Sequence changes in a nanobody directed at an IDEAL domain-containing protein from Clostridium

Target, IDEAL domain-containing protein (possibly one domain of it): MKFMKKEKINKFRINLGAIGREEDKVYIDVEYSDRKDNKVKVGFSIGIYEYGIVSYVVGYEIDVNLDEDIEEVLFDEARRLHENGYFYSALELFYEELDYLETM
Starting binder, a nanobody, numbered sequentially from its first residue: QVQLVETGGGLVQAGGSLRLSCATSGFRVSLNAVGWYRQAPGKERELVASIFILGITNYADSVKGRFTISRDNAKNTISLEMNSLKPDDTAVYYCNIIKSLFEPPENWGQGTQVTVSS

Modelled complex:
């Protein structure tokens, strides 16, 4: 059986502060590849400092031209996702899971 | 314990269609990014279709427009509809959780063989 080949990964974190339930401290972890053919593979995860990563929210390829700073482009993409409610929705799903487990 | 059982593979002529199904347990499909990988003989396993927790989908360029991933949160299943199949689609197909685009998951089912004849 053959294994998938690992790629080089770059990372940075965006702190969102206290949002969501009970003022949990929340962050976005951004993982991305080196630029290749003006494209970068990127993944966005949301985490809560008390619990760690709670969801891998979305991942895809994004265009990053040679004259653009990669982390600046990806920070702006994270902002776009946040403004469209992606990270809030992921937190809500996590909190619903916690409530389910606590009532069992 | 995560368990993944892939079904629906088989032998099909080029241009034909198949629908794969993945029965999962040990995690909720609704709360995870999930997807389909494939591995052709002599090649590395590759991610071909993804569906994320909010319903966004993504596809490898080689399958865009031909494959459709879906999930059934109530049944905890993942499906892959494959149309306009080509001999190059011949592979063992696997479903799994996607925890990263960059690191493969550790646990795998047996997969289901898809063979496309010319």

The structures and all stated effects on binding were computed with a structure prediction model; none was measured in the laboratory.

1. Benchmarked against the starting design, which served as the first reference, the Phe52Trp variant was predicted to rank lower for binding. Phe52 lies in CDR2, where its ring packed against the target's Tyr56, Val57, Val58 and Gly59. The model could not place Trp52 with confidence, so those contacts could no longer be relied upon. The larger indole may have been too bulky for the site. The reference was retained.

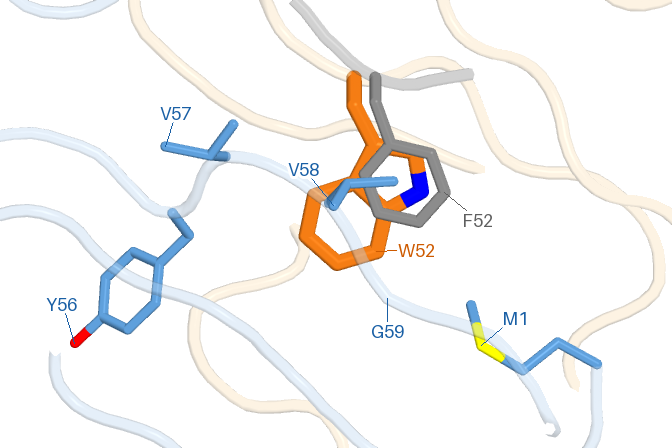
Close-up of Phe52Trp with the target's Met1, Tyr56, Val57, Val58 and Gly59; the old side chain is gray, the new one orange and the target's residues blue. Each close-up shows one of several predicted models, with close polar atoms joined by dashes; the text counts only contacts that most of the models share.

2. Introducing Ile98Phe into the binder decreased its predicted affinity for the target. Ile98, in CDR3, packed on the target's Tyr56. An aromatic ring might have been expected to suit a tyrosine, yet Phe98 was given no reliable position. The added size was possibly more than this part of the interface could take. The change was not carried forward.

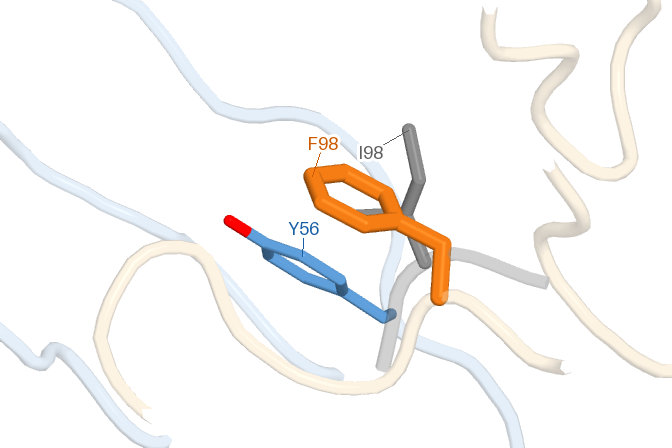
Close-up of Ile98Phe with the target's Tyr56.

3. Phe52Met was predicted to weaken binding to the target. This change returned to the CDR2 position that packed on the target's Tyr56, Val57, Val58 and Gly59, now with a flexible, non-aromatic side chain. Met52, like Trp52 before it, had no well-defined placement. Hydrophobic character alone therefore appeared insufficient here, and the size and shape of phenylalanine seemed to matter. Phe52 stayed in the reference.

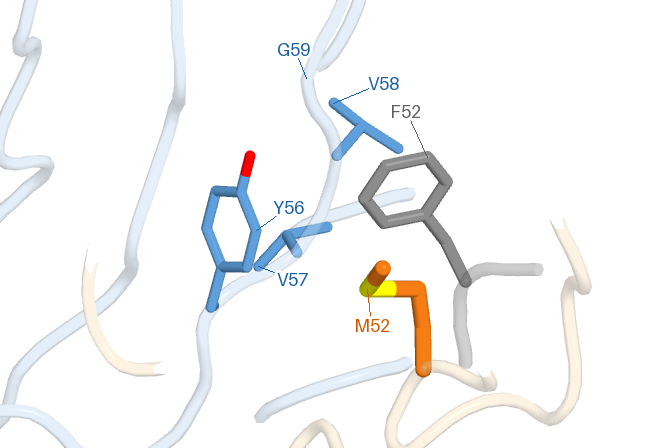
Close-up of Phe52Met with the target's Tyr56, Val57, Val58 and Gly59.

4. Benchmarked against the unchanged reference, the Ala33Ile variant was predicted to rank lower for binding. Ala33 is a small CDR1 residue that rested on the target's Tyr56. Isoleucine offered more hydrophobic surface, but the model was unsure where to put it, and the original contact was not dependably replaced. A likely reason is that the space beside Tyr56 was too limited for a larger side chain. Ala33 was kept.

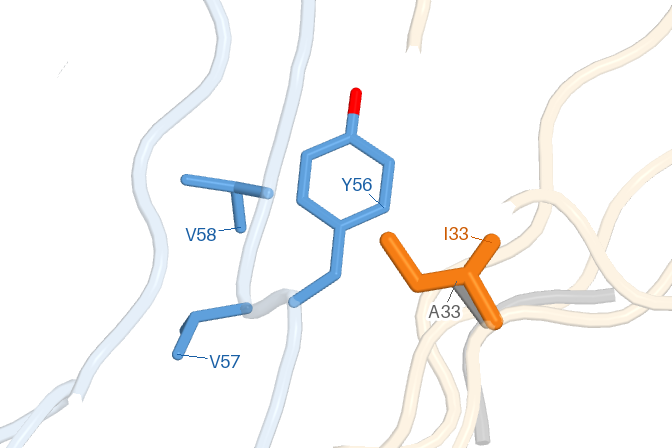
Close-up of Ala33Ile with the target's Tyr56, Val57 and Val58.

5. Introducing Leu101Trp into the binder left its predicted affinity for the target about the same. Leu101, in CDR3, had packed on the target's Tyr56 and Gly59. Trp101 instead packed on Lys41, Val42, Gly59 and Tyr60 of the target, and its side chain hydrogen-bonded to Tyr56 and to the backbone of Val42. Elsewhere, the binder's Leu31 lost its packing on the target's Leu93, and Arg45 and Pro104 both lost theirs on Met4. These losses may have offset the new contacts. Without a predicted gain, the change was not adopted.

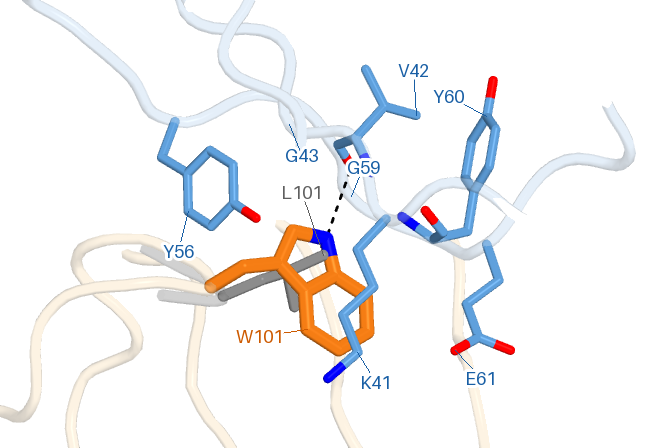
Close-up of Leu101Trp with the target's Lys41, Val42, Gly43, Tyr56, Gly59, Tyr60 and Glu61.

6. Glu103Gly was predicted to leave binding to the target nearly unchanged. Glu103 sits in CDR3 and made only marginal contact with the target's Ile9; Gly103, lacking a side chain, made no lasting contact at all. The small effect was consistent with how little the glutamate had contributed at this position. The reference again stood as it was.

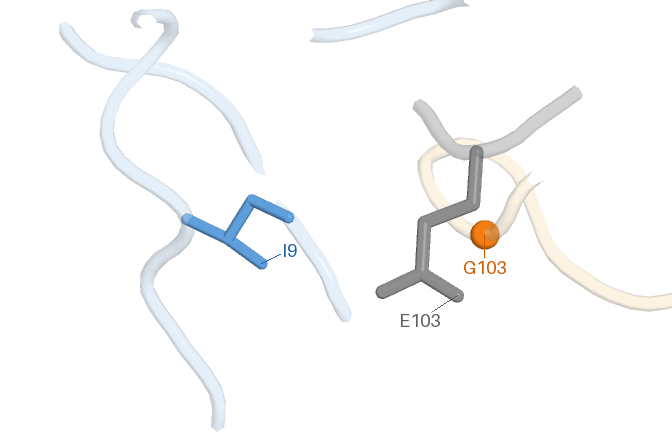
Close-up of Glu103Gly with the target's Ile9.

7. Benchmarked against the same reference, the Ile98Leu variant was predicted to rank higher for binding. Leu98 packed on the target's Tyr56, just as Ile98 had, so the listed contacts do not explain the improvement. The two side chains are equal in size and differ only in branching, which may have let leucine fit better where the larger phenylalanine had not settled. Leu98 was carried forward in a new reference.

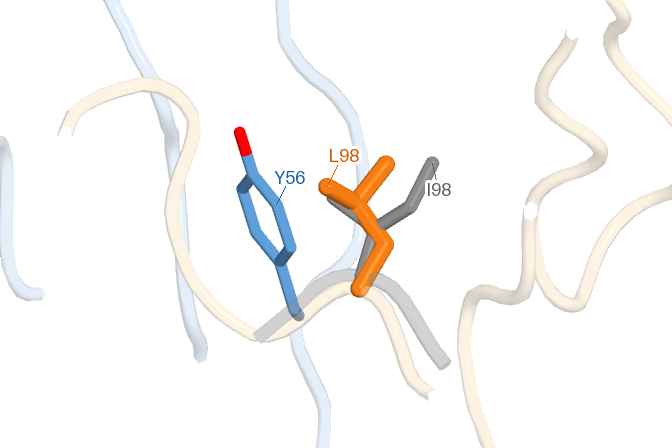
Close-up of Ile98Leu with the target's Tyr56.

8. Introducing Leu101Trp into the binder again, now alongside Leu98, decreased its predicted affinity for the target. In this reference Leu101 packed on the target's Gly59. Trp101 could not be positioned confidently, in contrast to the well-defined contacts it had made beside Ile98. The effect of tryptophan thus seemed to depend on its CDR3 neighbor, although the contacts do not show how. Leu101 remained.

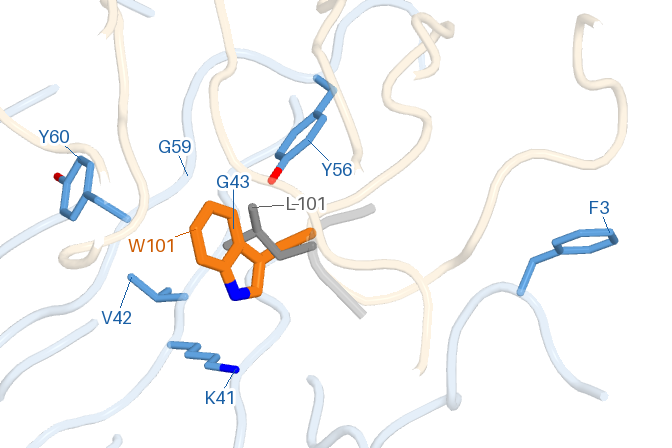
Close-up of Leu101Trp, made in the Leu98 reference, with the target's Phe3, Lys41, Val42, Gly43, Tyr56, Gly59 and Tyr60.

9. Ile56Asp was predicted to strengthen binding to the target. Ile56, in CDR2, had packed on the target's Val58 and Tyr86. Asp56 maintained both contacts despite its smaller, charged side chain, and added a hydrogen bond to Tyr86. That polar interaction, unavailable to the side chain of isoleucine, probably contributed to the gain. The reference now carried Leu98 and Asp56.

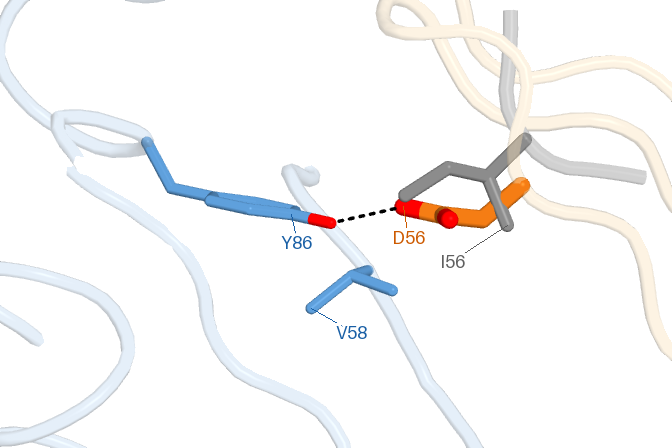
Close-up of Ile56Asp with the target's Val58 and Tyr86.

10. Benchmarked against that reference, the Asn58Asp variant was predicted to rank higher for binding. Asn58, also in CDR2, had only grazed the target's Gly59 and Tyr60, whereas Asp58 packed on Tyr60. At the same time, Leu98 of the binder lost its packing on the target's Tyr56. The firmer contact with Tyr60 may have outweighed that loss. Asparagine and aspartate are similar in size, so the main difference was the negative charge, for which the contacts show no clear partner. Asp58 was carried forward.

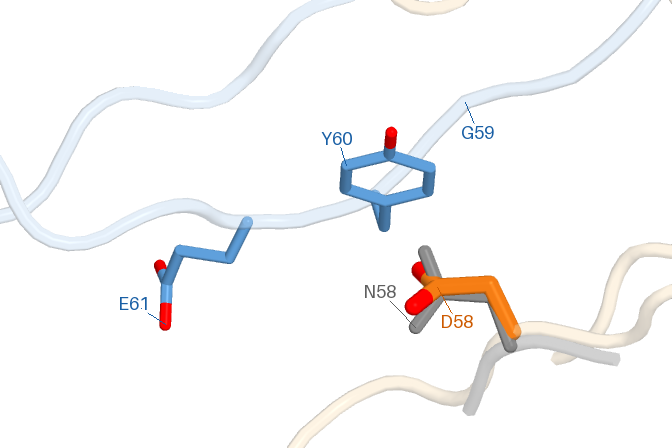
Close-up of Asn58Asp with the target's Gly59, Tyr60 and Glu61.

11. Introducing Glu103Asn into the binder increased its predicted affinity for the target. Glu103 had packed on the target's Ile9, while Asn103 touched only Met1, and lightly. The gains lay with its neighbors: Leu98 regained its packing on the target's Tyr56, and Leu101 packed on Glu31 and Tyr32. In exchange, the backbone of Leu101 lost a hydrogen bond to Tyr56, and Phe102 lost its packing on Lys41. The benefit may have been indirect, through this rearrangement of CDR3. Removing the negative charge was not an adequate explanation by itself, since Glu103Gly had done the same without gain in an earlier reference. Asn103 joined the reference.

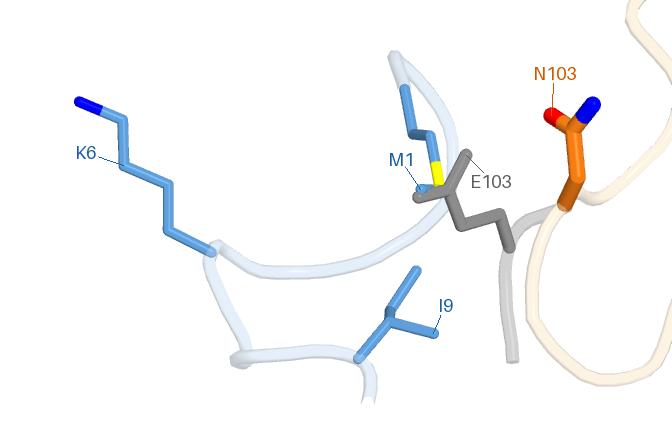
Close-up of Glu103Asn with the target's Met1, Lys6 and Ile9.

12. Leu54Phe was predicted to weaken binding to the target by a large margin. Leu54, in CDR2, packed on the target's Tyr86 and Ser89. Phe54 retained those contacts and reached Val57, Ala90 and Leu93 as well. However, the binder's Ile53 lost its packing on the target's Leu93, and Asp56 lost its packing on Tyr86. The bulkier ring had perhaps displaced its neighbors, so that more contacts at one residue did not amount to a better interface. Leu54 was retained.

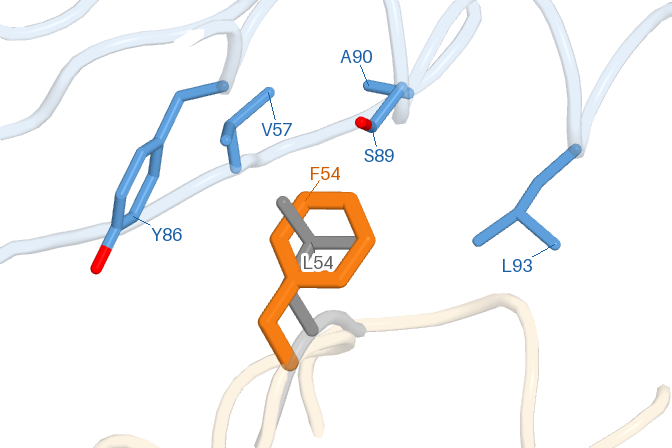
Close-up of Leu54Phe with the target's Val57, Tyr86, Ser89, Ala90 and Leu93.

13. Benchmarked against the reference with Leu54 in place, the Arg28Tyr variant was predicted to rank lower for binding. Arg28, in CDR1, formed a salt bridge with the target's Glu97. Tyr28 is uncharged and held no stable contact with the target. Loss of the charge pairing was the likeliest reason for the decline. Arg28 was kept.

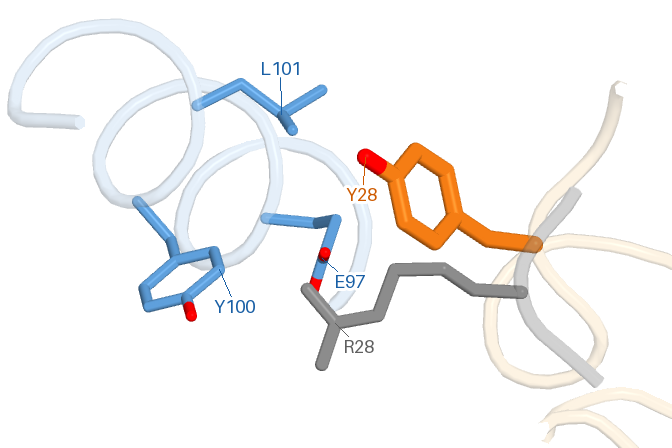
Close-up of Arg28Tyr with the target's Glu97, Tyr100 and Leu101.

14. Introducing Phe102Tyr into the binder decreased its predicted affinity for the target. Phe102, in CDR3, packed on the target's Met4, Glu31, Tyr32 and Ser33. Tyr102 kept only the contact with Tyr32 and gained one with Ile9. The two residues differ by a single hydroxyl group, whose polarity may have suited this site poorly. Phe102 stayed in place.

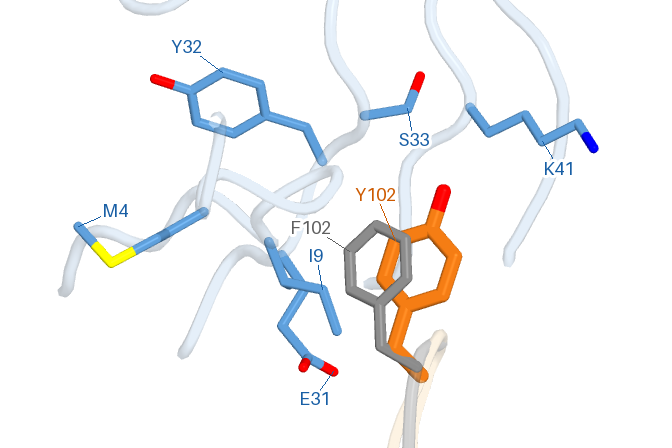
Close-up of Phe102Tyr with the target's Met4, Ile9, Glu31, Tyr32, Ser33 and Lys41.

15. Arg28His was predicted to weaken binding to the target severely. The change removed the CDR1 salt bridge with the target's Glu97 and left His28 in only slight contact with that residue. Histidine is shorter than arginine and much less reliably charged, which probably made it a poor substitute. The reference did not change.

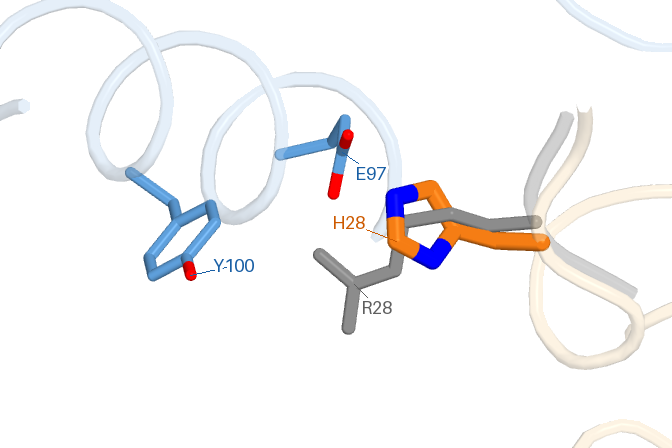
Close-up of Arg28His with the target's Glu97 and Tyr100.

16. Benchmarked against the reference, the Ala33His variant was predicted to rank far lower for binding. His33 still packed on the target's Tyr56, as Ala33 had. The recorded losses were in CDR2, where Asp56 no longer packed on the target's Val58, nor Asp58 on Tyr60. The larger side chain may have disturbed this neighboring loop. Ala33 was retained.

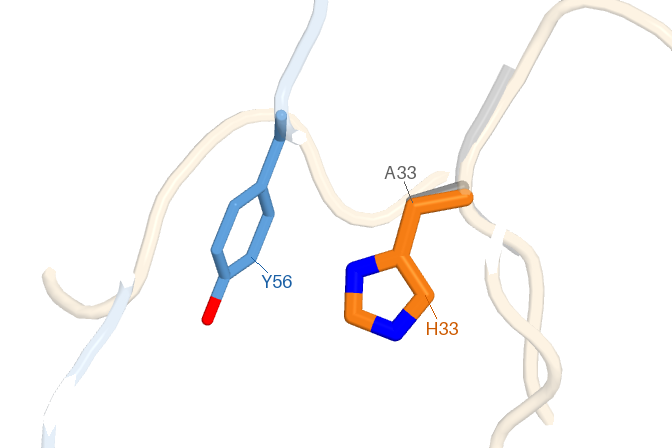
Close-up of Ala33His with the target's Tyr56.

17. Introducing Asp56Glu into the binder decreased its predicted affinity for the target. Glu56 packed on the target's Val58 and Tyr86 and hydrogen-bonded to Tyr86, exactly as Asp56 did, so the contacts do not account for the decline. Glutamate carries the same charge on a longer side chain, and that extra length was possibly unfavorable. Asp56 was kept.

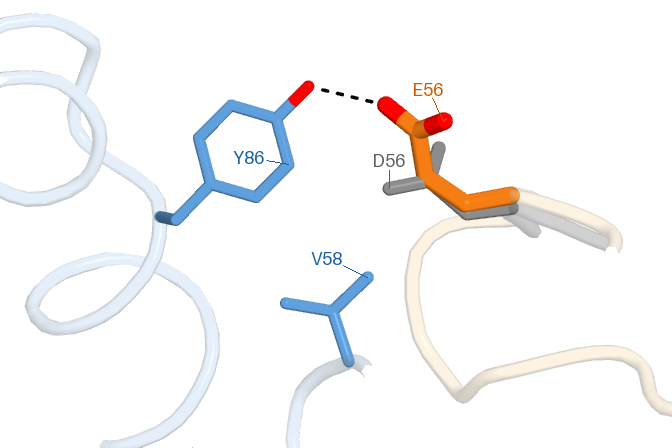
Close-up of Asp56Glu with the target's Val58 and Tyr86.

The best design overall was therefore the reference carrying Ile98Leu/Ile56Asp/Asn58Asp/Glu103Asn, which was predicted to bind far better than the starting nanobody.

Final binder: QVQLVETGGGLVQAGGSLRLSCATSGFRVSLNAVGWYRQAPGKERELVASIFILGDTDYADSVKGRFTISRDNAKNTISLEMNSLKPDDTAVYYCNILKSLFNPPENWGQGTQVTVSS

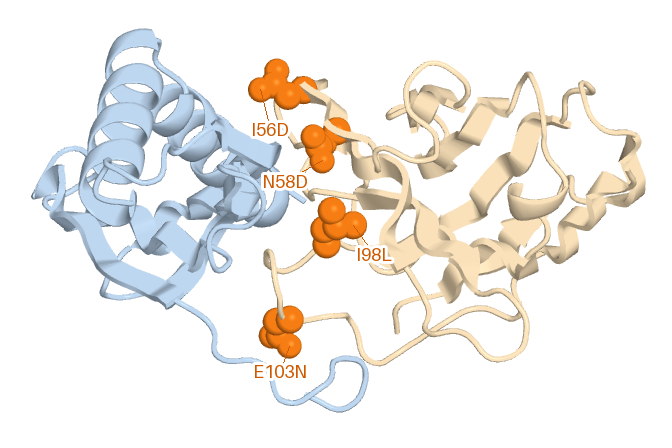
The whole final complex, with the target in pale blue, the binder in pale orange and the side chains that differ from the start as orange spheres.

Taken together, the predictions favored a binder that met the target's Tyr56 to Gly59 strand with a phenylalanine at position 52, since neither a larger aromatic nor a flexible methionine was placed confidently there. Close by, position 33 favored a small alanine, and position 98 favored leucine over isoleucine or phenylalanine. At the target's helix, position 28 called for arginine to pair with Glu97, and position 54 for leucine rather than a bulkier ring. Position 56 favored a short acidic side chain able to hydrogen-bond to Tyr86, and position 58 favored aspartate against Tyr60. In CDR3, position 102 favored phenylalanine without an added hydroxyl, and leucine at position 101 was the safer choice, because tryptophan gave no gain in one reference and a loss in another. Asparagine suited position 103, though its benefit seemed to come through neighboring residues. The predictions advised against enlarging side chains in this closely packed interface merely to add contacts, and against giving up the charge at position 28. The binder's Ile53 and Leu31, which packed on the target's Leu93, were never varied, so their preferences remain open.